The target is an HTH iclR-type domain-containing protein from Phenylobacterium.

Target sequence: MTPEPTEEPADIFFARLSGAFVLRTLANASEVFEGDMMLGIVFMAIGQATVSHVAAERHLSEFEAGVAPDDMRHPVSVLSIAGSLNIPRETARRYVSRLIDLGYCQRVHGRRVIIPGEVYQRPELVQALHLNKRDLLLLLAAYRRAGAPKDDAI

Starting minibinder: NKELDKLEKEGKALPKEYDRLEAEDTPKAWYEGLEVAQDLIKNNKKRIKLAEELIKKASGKENEKLIIKLAAYFFTLQVSKNRADDAIEDIEN

Every structure and binding outcome here is a computed prediction, not an experimental measurement.

## Variant 1: position 89

Aspartate in place of Glu89, in binder helix 3, ranks far better than the start. The shorter side chain gives up a hydrogen bond to target Ser77, still rests against Ser77 and Leu79, and gains a salt bridge to target Arg111. The binder shifts, bringing its Pro15 and Leu40 against target His53, while its Asp86 loses a salt bridge to target Arg112. Both the new charge pair and the repositioning may contribute. This variant becomes the current lead.

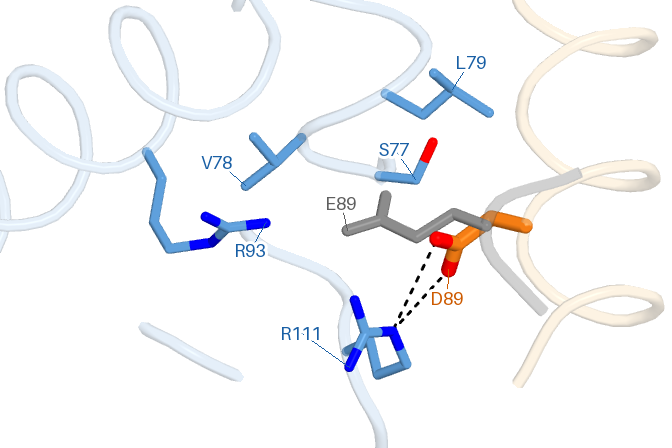
Aspartate (orange) in place of Glu89 (gray), with target residues including Ser77, Leu79 and Arg111 in blue. In every panel, a dashed line is a polar contact in that particular model; the description keeps to bonds found in a majority of the models.

## Variant 2: position 90

The calculation strongly disfavors isoleucine in place of Asp90, in helix 3. The aspartate forms a salt bridge with target Arg112, which a hydrocarbon side chain cannot do. The variant has no reliably predicted placement, suggesting that this charge pair helps anchor the binder.

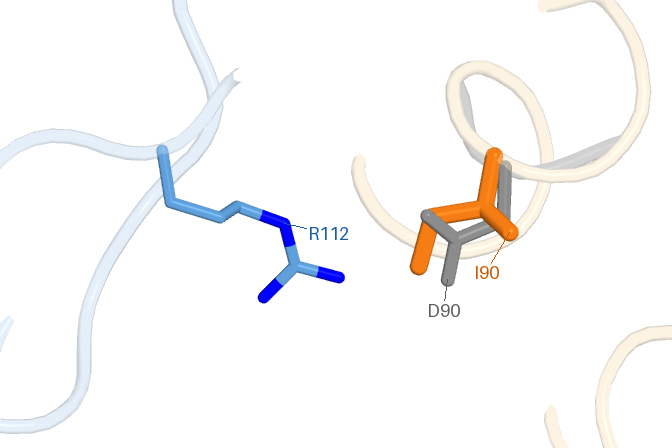
Isoleucine in place of Asp90, overlaid on the current lead's pose beside target Arg112.

## Variant 3: position 85

Glycine in place of Asp85, also in helix 3, ranks worse. Aspartate lies against target Leu79 and Ser80, whereas glycine only grazes Ser77 and Leu79. Distant contacts go too, including the salt bridge from binder Lys69 to target Glu64. Lost packing and glycine's poor helix propensity are plausible causes.

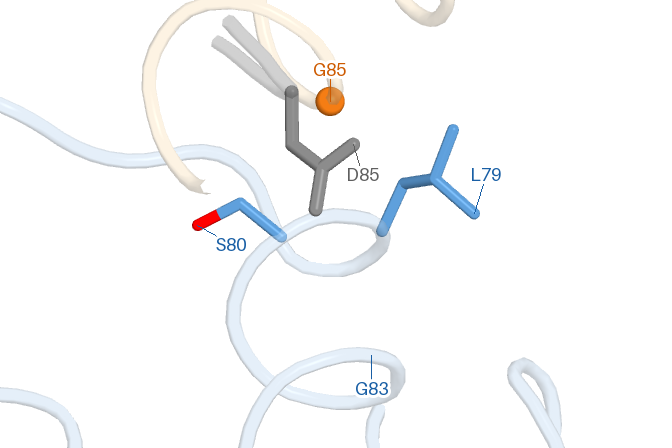
Glycine in place of Asp85, near target Leu79, Ser80 and Gly83.

## Variant 4: position 78

With leucine in place of Gln78 in helix 3, the design ranks far worse. Leucine still touches target Ser84 but cannot reproduce glutamine's hydrogen bond to it, and binder Ser80 also loses its hydrogen bond to target His53. The target serine appears to need a polar partner.

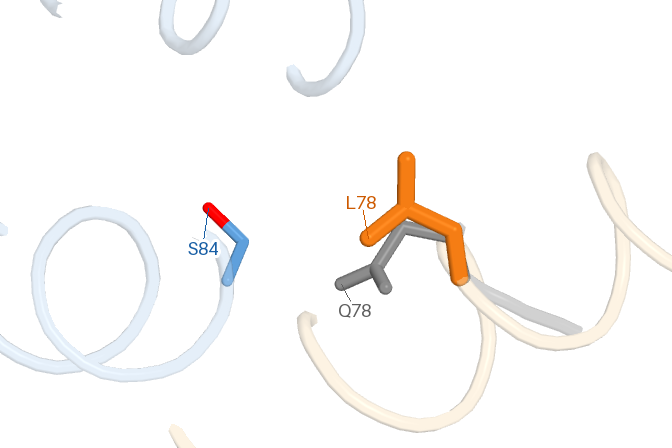
Leucine in place of Gln78, beside target Ser84.

## Variant 5: positions 75 and 85

Glutamate in place of Phe75 and leucine in place of Asp85, both in helix 3, are disfavored as a pair. Phenylalanine sits against target Val51, Ala56 and His59, while glutamate merely brushes Ser52. Leucine keeps aspartate's contacts with target Leu79 and Ser80. The binder moves, and its Pro15 and Leu40 leave target His53. Lost aromatic packing may matter, but this variant cannot separate the replacements.

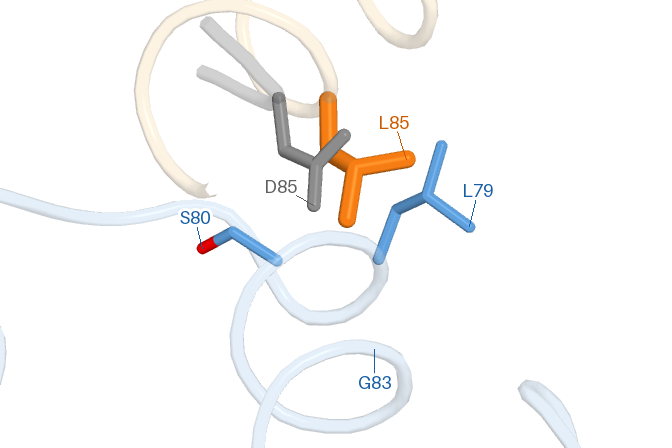
Leucine in place of Asp85, with target Leu79, Ser80 and Gly83.

## Variant 6: position 15

Phenylalanine in place of Pro15, in helix 1, leaves the ranking about the same. Proline touches target His53, Val54 and Glu57; phenylalanine reaches only His53. Binder Asp19 gains a hydrogen bond to that histidine as binder Leu40, Val79 and Ser80 lose their contacts with it. The changes may offset one another, and the current lead keeps proline.

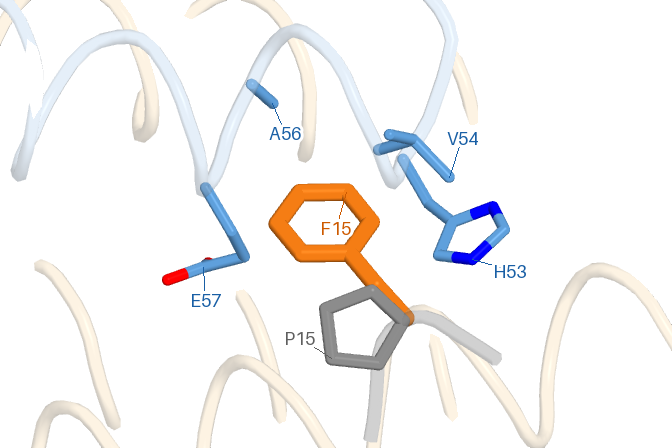
Phenylalanine in place of Pro15, near target His53, Val54 and Glu57.

## Variant 7: position 40

Phenylalanine in place of Leu40, in helix 2, is neither favored nor disfavored by the calculation. Leucine leans on target His53, while the larger ring finds no lasting partner on the target. That contact therefore seems dispensable. The replacement is not carried forward.

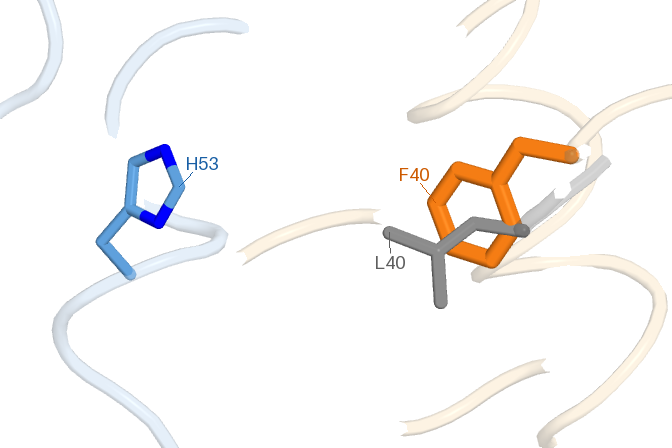
Phenylalanine in place of Leu40, with target His53.

## Variant 8: position 64

Tyrosine in place of the binder's Glu64, in helix 3, ranks far worse. The glutamate has no persistent target contact, yet the variant cannot be positioned with confidence. The contacts do not explain this result.

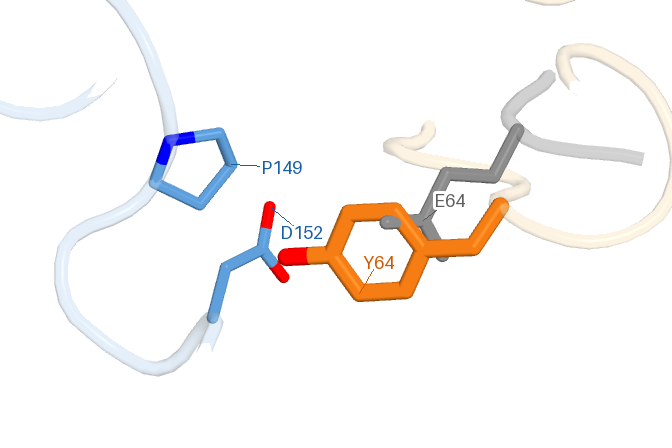
Tyrosine in place of binder Glu64, overlaid on the current lead's pose near target Pro149 and Asp152.

## Variant 9: position 83

Methionine in place of Arg83, in helix 3, is heavily disfavored. Arginine hydrogen-bonds to the backbone of target Ala49 and Val51 and lies against His53 and His74. Methionine, with no side-chain donor, holds none of these contacts. The binder shifts, and its Pro15 and Leu40 lose touch with target His53, so the arginine probably helps set the overall orientation.

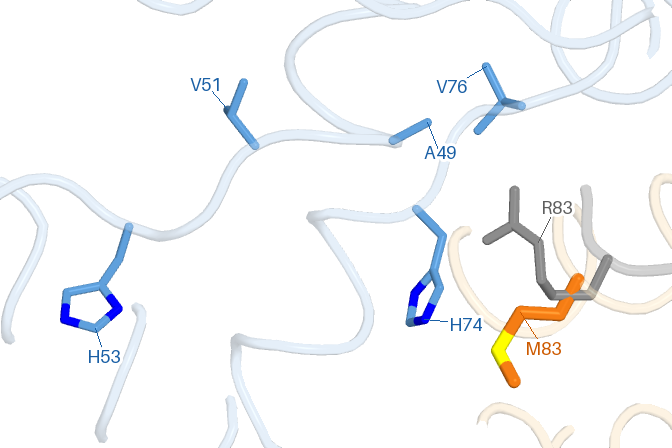
Methionine in place of Arg83, among target Ala49, Val51, His53 and His74.

## Variant 10: position 75

On its own, glutamate in place of Phe75 ranks worse. The ring's packing against target Val51, Ala56 and His59 gives way to glancing contact with Ala55 and Ala56, and the binder again moves. A carboxylate seems poorly suited to this largely nonpolar patch. This replacement could account for variant 5, leaving the effect of leucine at binder position 85 unresolved.

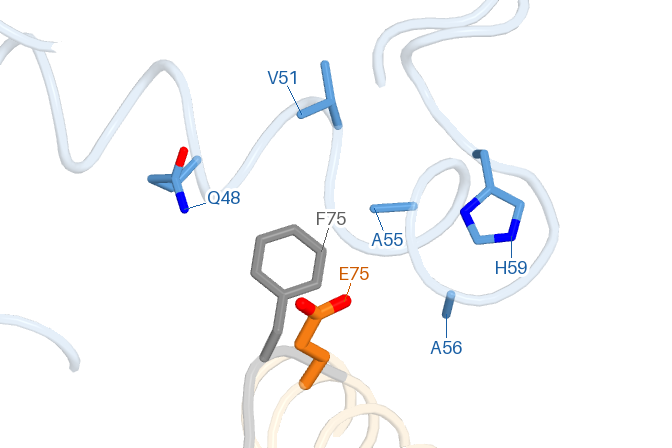
Glutamate in place of Phe75, near target Val51, Ala55, Ala56 and His59.

## Variant 11: positions 63 and 76

Arginine in place of Asn63 and leucine in place of Thr76, both in helix 3, are together favored by the calculation. Asparagine has no stable target contact, but arginine reaches target Asp151 with a salt bridge and a hydrogen bond to its backbone. Leucine settles against target Glu57, which threonine only skims.

In helix 1, binder Lys16 now meets target Val54, and binder Tyr18 and Asp19 engage target His53. Some contacts lapse, including the salt bridge from binder Lys69 to target Glu64. The new charge pair and fuller packing may both help, but neither replacement is tested alone. Both are carried into the current lead.

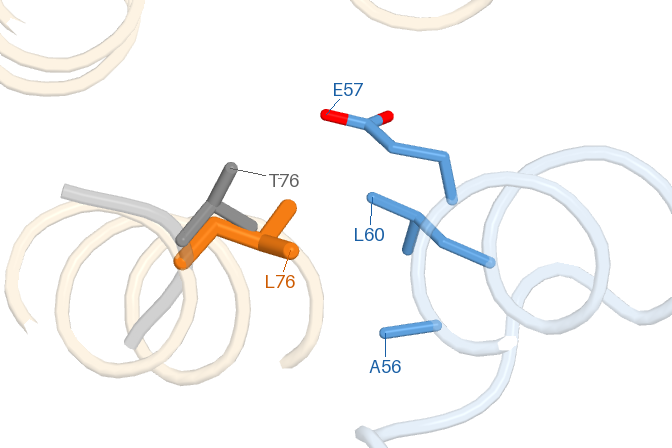
Leucine in place of Thr76, with target Ala56, Glu57 and Leu60.

## Variant 12: position 15

Tyrosine in place of Pro15 ranks worse than the current lead. It keeps proline's contact with target His53 but not with Val54. Binder Lys16 also leaves Val54, and binder Arg83 loses its hydrogen bond to the backbone of target Ala49. Phenylalanine lost Val54 without penalty in the earlier lead, so the cost may lie in these secondary losses.

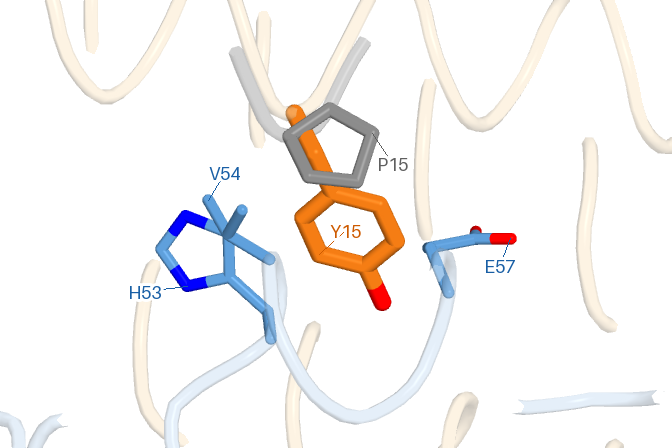
Tyrosine in place of Pro15, beside target His53, Val54 and Glu57.

## Variant 13: position 86

With histidine in place of Asp86, in helix 3, the ranking is far worse. Aspartate hydrogen-bonds to both the side chain and the backbone of target Ser77. Histidine keeps the backbone bond and touches target Val76 and Arg112, but loses the bond to the serine hydroxyl. Binder Lys16, Tyr18 and Asp19 also lose their contacts with target His53 and Val54. A compact carboxylate probably fits better between the serine and the positive arginine.

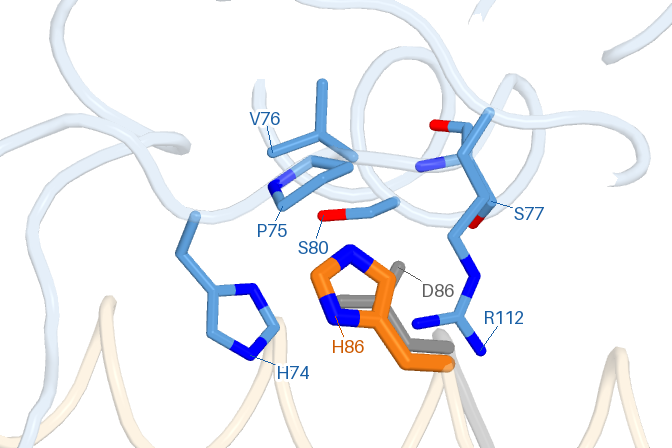
Histidine in place of Asp86, among target Val76, Ser77 and Arg112.

## Variant 14: position 85

Tyrosine in place of Asp85 is disfavored by the calculation. The ring preserves packing with target Leu79 and Ser80 and extends to Gly83, while binder Asn82 gains a backbone hydrogen bond to target Ser80. These contacts offer no explanation for the decline; touching more of the target does not ensure a better rank.

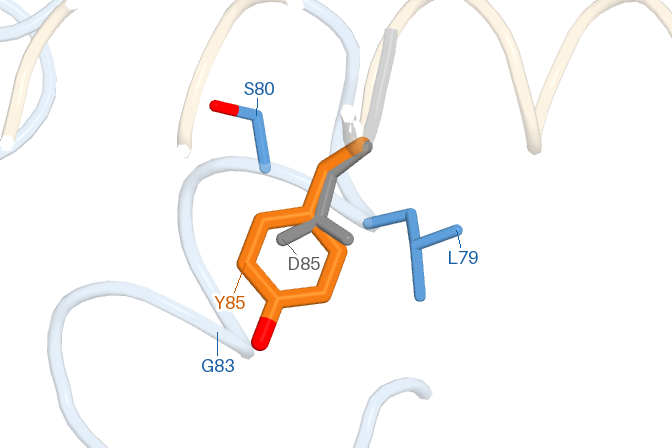
Tyrosine in place of Asp85, alongside target Leu79, Ser80 and Gly83.

## Variant 15: positions 76 and 86

Combining tyrosine in place of Leu76 with leucine in place of Asp86 ranks far worse. In the current lead, these positions contact target Glu57 and Ser77, respectively; the variant yields no dependable model of the complex. Leucine cannot supply aspartate's hydrogen bonds, which is consistent with variant 13, but the bulkier residue at position 76 may also contribute.

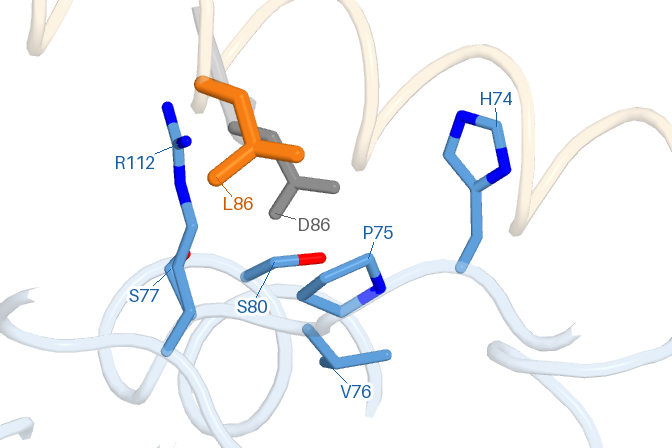
Leucine in place of Asp86, with target Val76, Ser77 and Arg112.

## Variant 16: position 15

Histidine in place of Pro15 is disfavored. The new residue touches target His53 and hydrogen-bonds to it through its own backbone, but lacks proline's contact with Val54. Binder Lys16 and Tyr18 lose their packing on target Val54 and His53, respectively. As with tyrosine, disturbing these neighbors in helix 1 may be the cost.

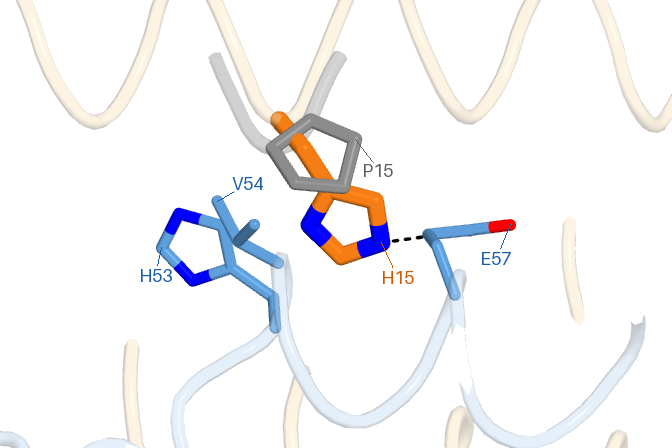
Histidine in place of Pro15, near target His53, Val54 and Glu57.

## Final design

Variant 11 is the best overall and ranks far better than the start, with a confidently predicted interface. It carries arginine in place of Asn63, leucine in place of Thr76 and aspartate in place of Glu89.

Final sequence: NKELDKLEKEGKALPKEYDRLEAEDTPKAWYEGLEVAQDLIKNNKKRIKLAEELIKKASGKEREKLIIKLAAYFFLLQVSKNRADDAIDDIEN

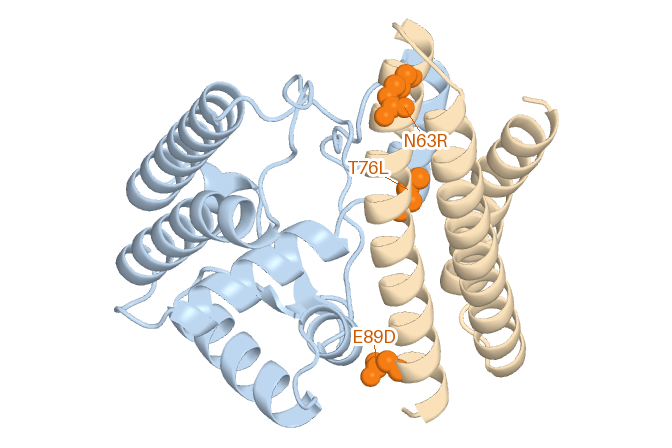
The whole final complex, with the target pale blue, the binder pale orange and side chains that differ from the start as orange spheres.

## What the predictions favor

Binder helix 3 carries most of the interface. Near its end, the predictions favor short acidic side chains: Asp86 to hydrogen-bond with target Ser77, and Asp89 and Asp90 to pair with target Arg111 and Arg112. In mid-helix, they favor polar Gln78 facing target Ser84, Arg83 donating to the target backbone at Ala49, and aromatic Phe75 against target Val51. Positively charged Arg63 and nonpolar Leu76 are favored as a pair, meeting target Asp151 and Glu57.

Helix 1 adds contacts around target His53 and Val54, where none of the aromatic replacements improves on binder Pro15. The predictions argue against exchanging the binder's polar anchors for hydrophobic residues, or placing histidine at position 86, glutamate at 75, or glycine or tyrosine at 85. They also disfavor tyrosine in place of binder Glu64, so a position without lasting target contacts is not necessarily free to change.